# Fitting a nanobody to a DUF2004 surface

This site on the DUF2004 domain-containing protein from the Terrabacteria group mixes greasy side chains with charged ones. Covering a greasy patch is generally favorable, but stripping water from a charge is costly, and a binder has to manage both at once.

The target sequence is: MSLLNECIEALGDNANVLSNSDTELIFSAFEDAFPITKWARIDWDKIDEKIKFDSSSDILSYLRDRFSPEDLDKHFYILWDNASLPTIKVKLEQILNAIDDVTAVSFDTWIFSPELGYVIEFYHEGEITIGIVSNSM

The starting nanobody is: QVQLQESGGGLVQAGGSLRLSCTTSGFTGSIALGSWFRQAPGEEREFVGRILVGIGITRYADSVKGRFTISRDNAKNTFYLQMNSLKTEDTAVYYCAALSDDSTGAYWGQGTQVTVSS

Modelled complex:
Amino acid sequence: MSLLNECIEALGDNANVLSNSDTELIFSAFEDAFPITKWARIDWDKIDEKIKFDSSSDILSYLRDRFSPEDLDKHFYILWDNASLPTIKVKLEQILNAIDDVTAVSFDTWIFSPELGYVIEFYHEGEITIGIVSNSM
Amino acid sequence: QVQLQESGGGLVQAGGSLRLSCTTSGFTGSIALGSWFRQAPGEEREFVGRILVGIGITRYADSVKGRFTISRDNAKNTFYLQMNSLKTEDTAVYYCAALSDDSTGAYWGQGTQVTVSS
Repeated sequence: MSLLNECIEALGDNANVLSNSDTELIFSAFEDAFPITKWARIDWDKIDEKIKFDSSSDILSYLRDRFSPEDLDKHFYILWDNASLPTIKVKLEQILNAIDDVTAVSFDTWIFSPELGYVIEFYHEGEITIGIVSNSM
Repeated sequence: QVQLQESGGGLVQAGGSLRLSCTTSGFTGSIALGSWFRQAPGEEREFVGRILVGIGITRYADSVKGRFTISRDNAKNTFYLQMNSLKTEDTAVYYCAALSDDSTGAYWGQGTQVTVSS
């Protein structure tokens, strides 16, 4: 069983694996909100509001404290650094419950909300960063 | 029962303006992403512009930047594409697409023809 299939099982029945065309649409939206360097990482120098974490447990505690039950029910998009992998649309709460399976699929993982302008980057060297953008100023 | 319907296309002289509308209905969640694409005969469908509705970020293809503007009227469930300084190479069928929080994938309209004469 592939790491992707294990992730899908851990996310549960409501995880939506997007088509190639929908994946391209979301990934393009992600890059518009969070510019990517040529090294396949968010260009954090361009992001004003960001928060860094050292571990998955620290960020899970932070997110569960900050997000209302209503926000946890909103859908986020799981993006991986491998173009052969699909995008998965699923509720934030399900992602947080399965975070180890989600981040195991590839070297780098982004968990993105176009509605909230929110991203979590799990970088392969161990840095975990939250970014928030809005079209202000 | 989700539907997107484009309108406002037609024939216009080069240098003119048109405003396209994309009216949405049947979505159960908030719309997160709205997009415009176009396709000329014999060509692949081409990105025109996009709006991330919740945060207001817009992005445009280089070929239309500065001439085209996307906006939204939440009260009318409608996106707009304002097209100014039209060129003959803007002639195409224009399609809108949208994603909502609850949708399983993107939904597309049927398209509206824009023809720019010299």

All structures and binding effects here are calculated, and only experiments could confirm them. Residues are numbered sequentially along each chain, without an antibody numbering scheme. Every mutation is in the binder, and each mutant is built on and compared with the baseline, the best design so far.

## CDR3 and the target's helical face

Q: What happens with Leu99 to Ile and Asp101 to Arg, both in the CDR3 loop?

A: The mutant is predicted to bind far worse. Leu99 rests on target Leu25 and Ile26, while Asp101 hydrogen-bonds to target His75 and Lys89. The mutant cannot be placed reliably, so its contacts are unknown and neither mutation can be singled out.

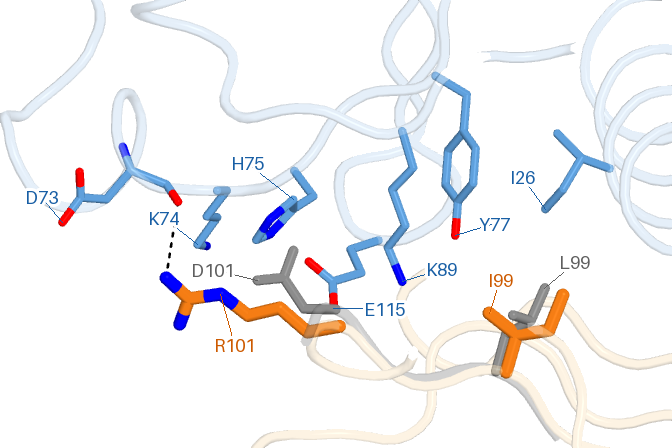
Asp101 to Arg and Leu99 to Ile near target Ile26, His75 and Lys89, with old side chains gray, new ones orange and target residues blue. Dashes in these pictures mark polar contacts in a single prediction; a bond that most other predictions lack is treated as absent in the text.

Q: How about Leu33 to Tyr, Ser35 to Glu, Arg50 to Met and Asp102 to Gln?

A: A much weaker binder is expected. The nanobody shifts, with Tyr33, Glu35 and the Gln102 backbone hydrogen-bonding to target Asp32, Ser28 and Lys89, respectively. However, Met50 loses arginine's salt bridge to target Asp32, and Glu35 puts a negative charge near that same acid. Trading attraction for repulsion may outweigh the new bonds.

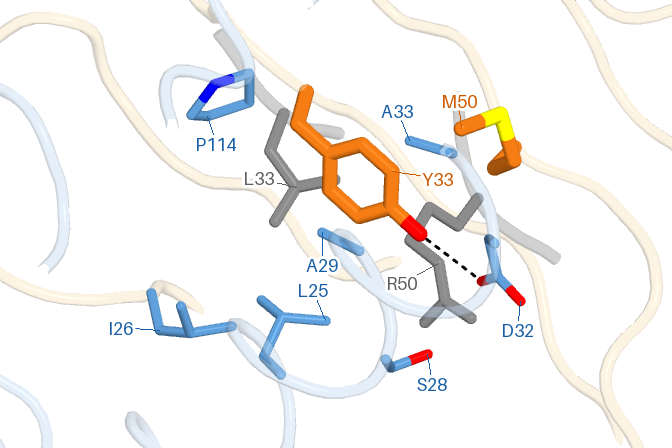
Leu33 to Tyr and Arg50 to Met beside target Leu25, Ala29 and Asp32.

Q: What do Asp101 to Asn and Ser103 to Tyr do?

A: Together they are predicted to destabilize the complex. Asn101 keeps a backbone hydrogen bond to target His75 but loses the rest of aspartate's bonding network. Tyr103 leans on that histidine, and its backbone switches from target Lys89 to Asn16. Neighboring backbone groups pick up Lys89, apparently without making up the loss.

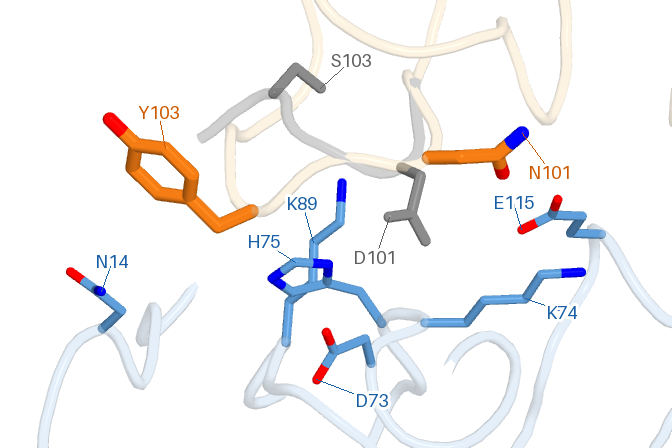
Asp101 to Asn and Ser103 to Tyr near target His75, Lys89 and Glu115.

Q: Does Arg59 to Lys, in CDR2, matter?

A: Predicted binding is about the same, so Arg59 stays. Lysine still lies against target Asp32 but forms no salt bridge, suggesting that this particular bridge contributes little.

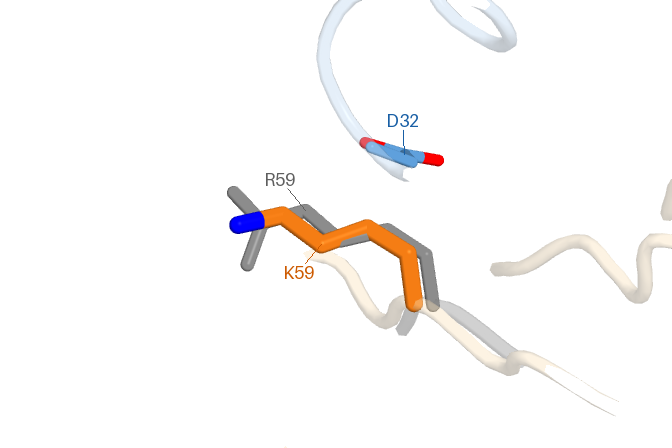
Arg59 to Lys beside target Asp32.

Q: What about Asp101 to Tyr alone?

A: This mutant is predicted to bind far worse, and has no dependable bound structure. A bulky ring probably cannot reproduce aspartate's close polar fit against target Lys74, His75 and Lys89.

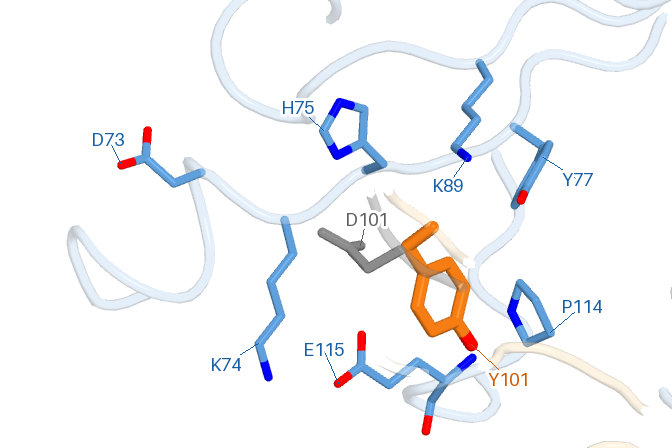
Asp101 to Tyr near target Lys74, His75 and Lys89.

Q: How does Arg50 to Trp fare?

A: It is predicted to destabilize the complex greatly. Tryptophan covers target Ala29, Asp32 and Ala33 and hydrogen-bonds to the aspartate, but the salt bridge is gone. As with methionine, the missing positive charge is a likely cause.

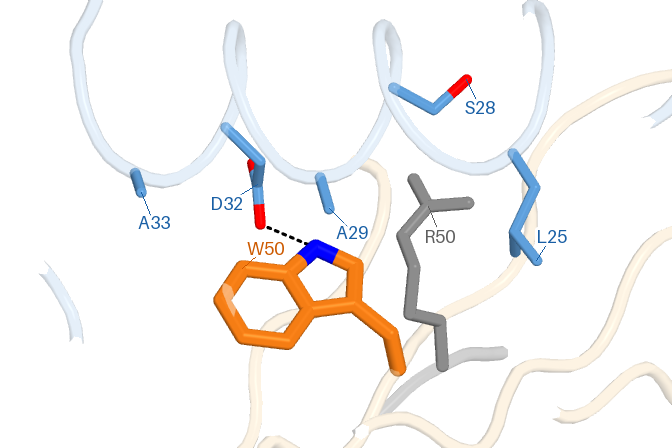
Arg50 to Trp against target Ala29, Asp32 and Ala33.

Q: And a smaller side chain, Asp101 to Ser?

A: The result is expected to be a much weaker binder. Serine only grazes target His75 and Lys89, losing the hydrogen bonds. Aspartate's network seems worth more than any relief from removing its charge near target Glu115.

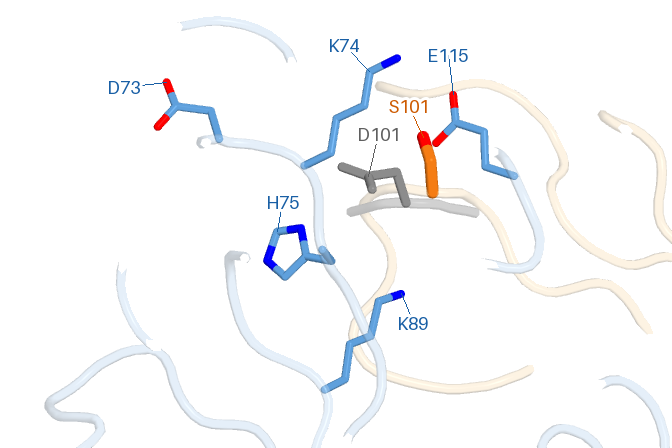
Asp101 to Ser near target His75, Lys89 and Glu115.

## CDR2 and its surroundings

Q: What follows from Gly54 to Asn?

A: The mutant is predicted to bind better and becomes the baseline. Glycine hardly reaches target Glu115, whereas asparagine rests against it and hydrogen-bonds to its backbone. A neutral amide plausibly suits this spot because it adds a bond without adding negative charge.

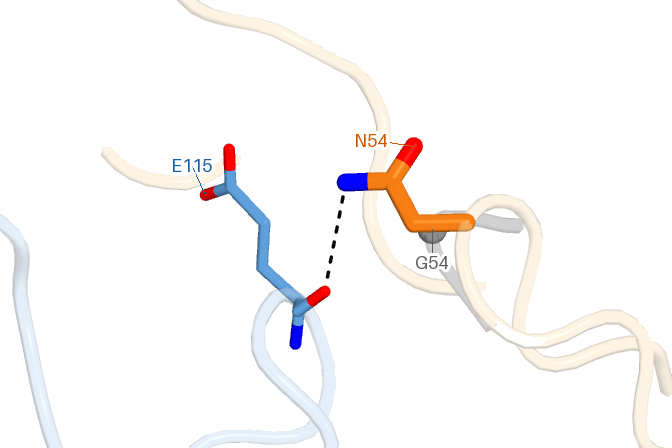
Gly54 to Asn beside target Glu115.

Q: What about Gly56 to Ser with Thr104 to Val?

A: The pair is predicted to stabilize the complex, and both are carried forward. Ser56 turns a faint contact with target Asn135 into a hydrogen bond. Val104 nestles against target Asn16, replacing a backbone hydrogen bond, while binder Leu33 loses touch with target Ala29. Either mutation could supply the gain.

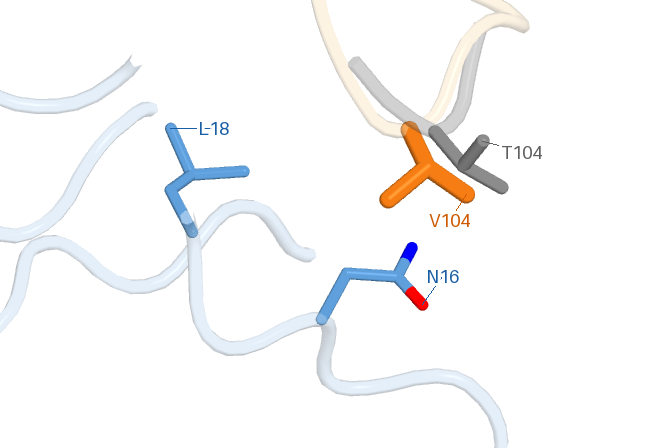
Thr104 to Val near target Asn16 and Leu18.

Q: How do Ile55 to Leu and Arg59 to Leu affect things?

A: A far weaker binder is expected. Leu55 keeps contact with target Gly117 but loses Val133, and Leu59 touches target Asp32 without a salt bridge. Since Lys59 lost that bridge harmlessly, the cause may be the altered shape at 55 or an uncharged, greasy group beside the acid.

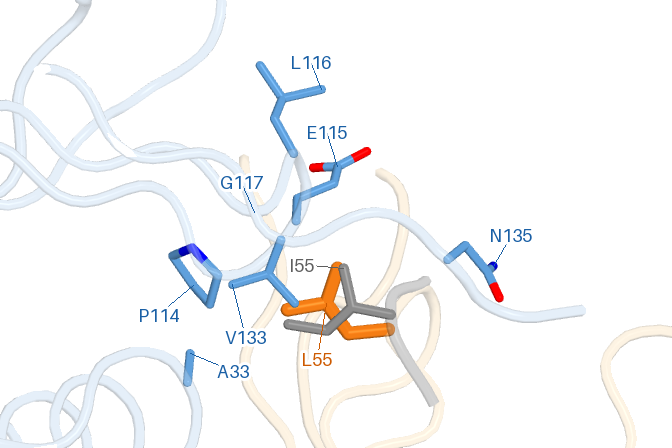
Ile55 to Leu near target Gly117 and Val133.

Q: What comes of Leu52 to Trp, Ser56 to Asn, Leu99 to Ile and Asp101 to Arg?

A: This combination is predicted to bind far worse. The nanobody moves, with Trp52 reaching beyond target Ala29 to Ala33, Phe112 and Pro114, and Ile99 touching target Leu25 as well as Ile26. But Asn56 lets go of target Asn135, and Arg101 abandons target His75 and Lys89. Given the single mutants at 101, that last loss is a strong suspect.

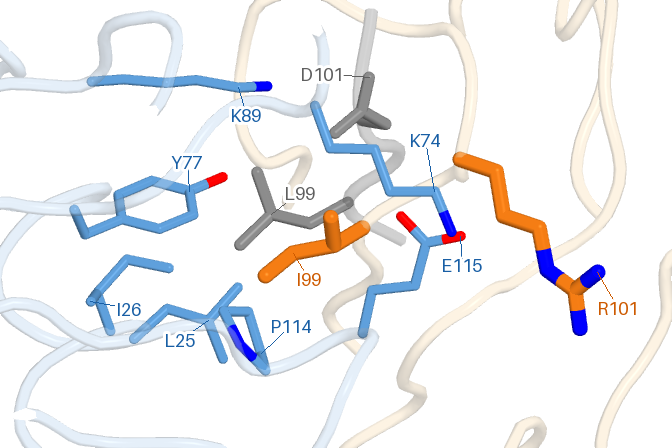
Asp101 to Arg and Leu99 to Ile near target Leu25, Ile26 and Glu115.

Q: What about Leu33 to Ile, Leu52 to Arg, Ser100 to Thr and Gly105 to Asp?

A: These are predicted to destabilize the complex severely. No trustworthy placement emerges, so any explanation rests on the old contacts. Arg52 brings a charge where leucine met target Ala29, and Asp105 could be repelled by target Asp22.

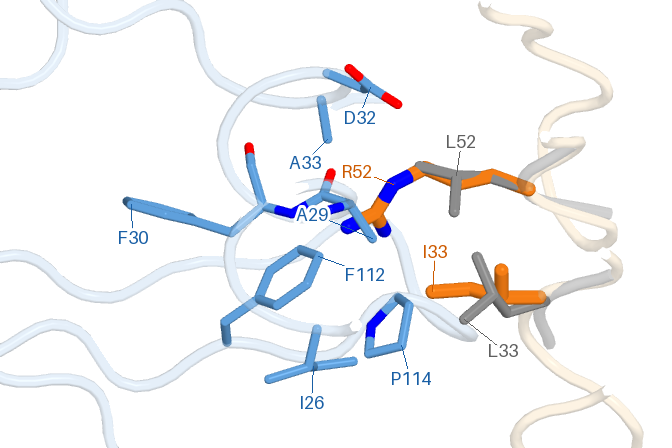
Leu52 to Arg and Leu33 to Ile, overlaid on the baseline's pose, near target Ala29 and Pro114.

## CDR1 and the neighboring loops

Q: What does Ala32 to Ile do in CDR1?

A: Predicted binding is essentially unchanged, and alanine stays. Isoleucine retains contact with target Glu115 but loses Pro114, and binder Asn54 loses its hydrogen bond. These losses do not explain the neutral outcome.

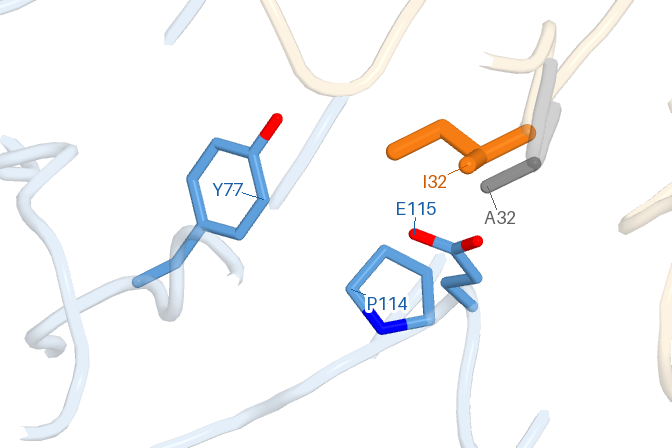
Ala32 to Ile near target Tyr77, Pro114 and Glu115.

Q: And Leu33 to Ile by itself?

A: It is expected to bind about as well as the baseline, which stays in place. Isoleucine keeps contact with target Leu25 and adds Pro114, to no evident benefit.

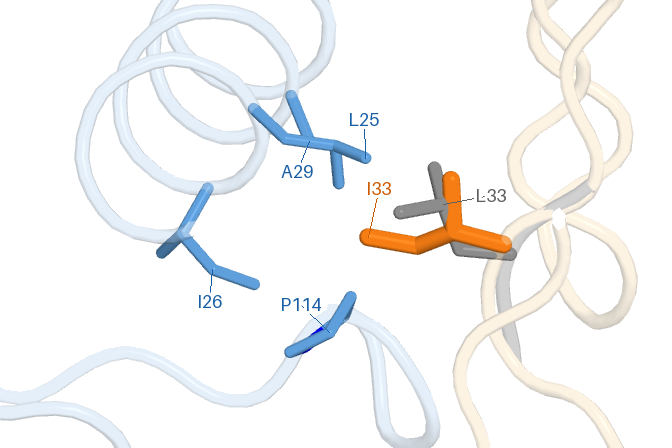
Leu33 to Ile near target Leu25 and Pro114.

Q: What if Leu33 to Ile joins Ser30 to Asn, Arg50 to Lys and Leu99 to Phe?

A: This mutant is expected to be a stronger binder and becomes the baseline. Asn30 preserves the hydrogen bond to target Glu115 and adds packing, while position 33 moves from target Leu25 to Pro114. Lys50 keeps the salt bridge to target Asp32 and hydrogen-bonds to Ser28 on the same helix. Phe99 spans target Asp22, Leu25 and Ile26, where the outgoing leucine touched only Ile26. Broader coverage with the charge preserved may explain the gain, but no single mutation can take credit.

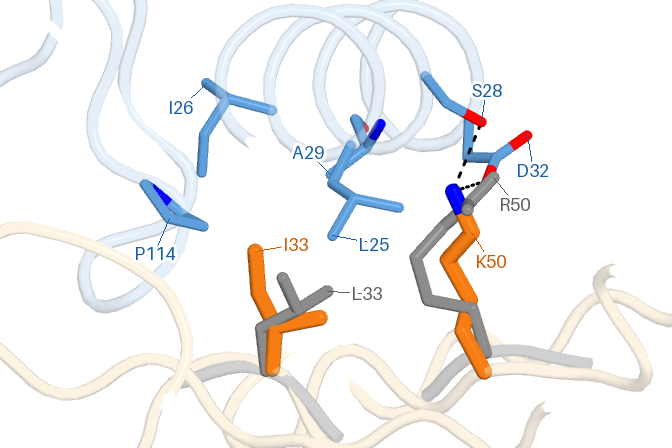
Arg50 to Lys and Leu33 to Ile near target Ser28, Asp32 and Pro114.

Q: What is the effect of Ile33 to Val?

A: The mutant is predicted to bind worse. Both side chains touch target Pro114, so the contacts offer no explanation, though the shorter valine may fill the space less well.

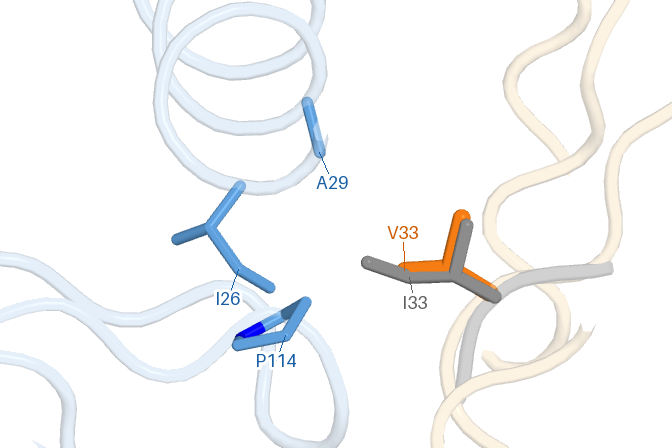
Ile33 to Val near target Ile26, Ala29 and Pro114.

Q: How does Ala32 to Ile behave on this baseline?

A: Now it is predicted to destabilize the complex greatly. Isoleucine keeps target Pro114 but trades Glu115 for Tyr77, and binder Asn30, Ile33 and Phe37 all lose packing contacts. The remodelled interface seems to have less room for bulk here.

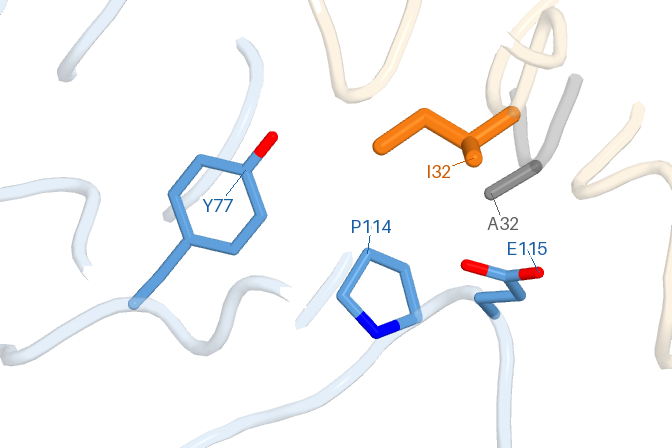
Ala32 to Ile beside target Tyr77, Pro114 and Glu115.

Q: What happens with Asn54 to His, Phe99 to Met, Ser100 to Arg and Asp101 to Gln?

A: A much weaker binder is expected, with no reliable bound arrangement. The replaced residues engaged the target's helix, Glu115, His75 and Lys89. Losing Asp101 may be enough, although the effects cannot be separated.

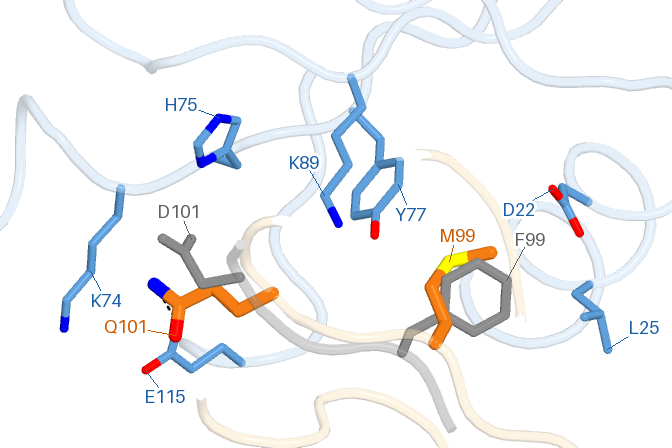
Asp101 to Gln and Phe99 to Met near target Leu25, His75 and Lys89.

## The whole interface

The best design overall is: QVQLQESGGGLVQAGGSLRLSCTTSGFTGNIAIGSWFRQAPGEEREFVGKILVNISITRYADSVKGRFTISRDNAKNTFYLQMNSLKTEDTAVYYCAAFSDDSVGAYWGQGTQVTVSS

It carries Ser30 to Asn, Leu33 to Ile, Arg50 to Lys, Gly54 to Asn, Gly56 to Ser, Leu99 to Phe and Thr104 to Val. It is predicted to bind far better than the start, through a confidently modelled interface.

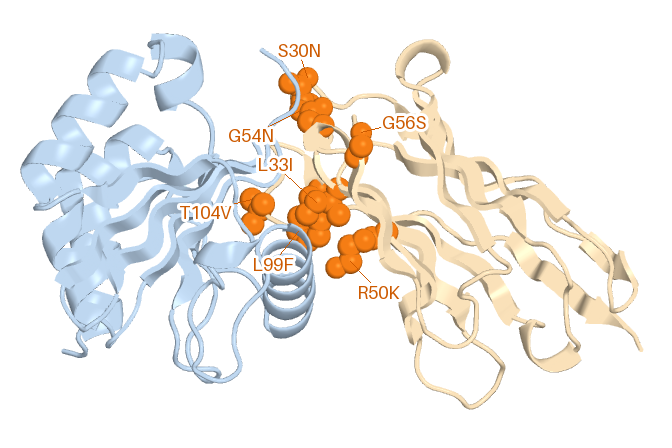
The final complex, with the target pale blue, the binder pale orange and side chains that differ from the start as orange spheres.

The predictions favor aspartate at binder position 101, bonded to target His75 and Lys89, and a positive side chain at 50, paired with target Asp32. Neutral amides at binder positions 30 and 54 suit target Glu115. For nonpolar packing, the favored design sets Phe99 on the target's helix, Ile33 on its Pro114 and Ile55 on its Gly117 and Val133. Binder Ser56 and Val104 are supported only as a pair, and the evidence at 30, 55 and 99 also comes from combined mutations.

The predictions argue against replacing binder Asp101, removing the charge at 50 and, in the final design, shortening Ile33 or enlarging Ala32. They favor adding contacts around the polar anchors while leaving those anchors intact.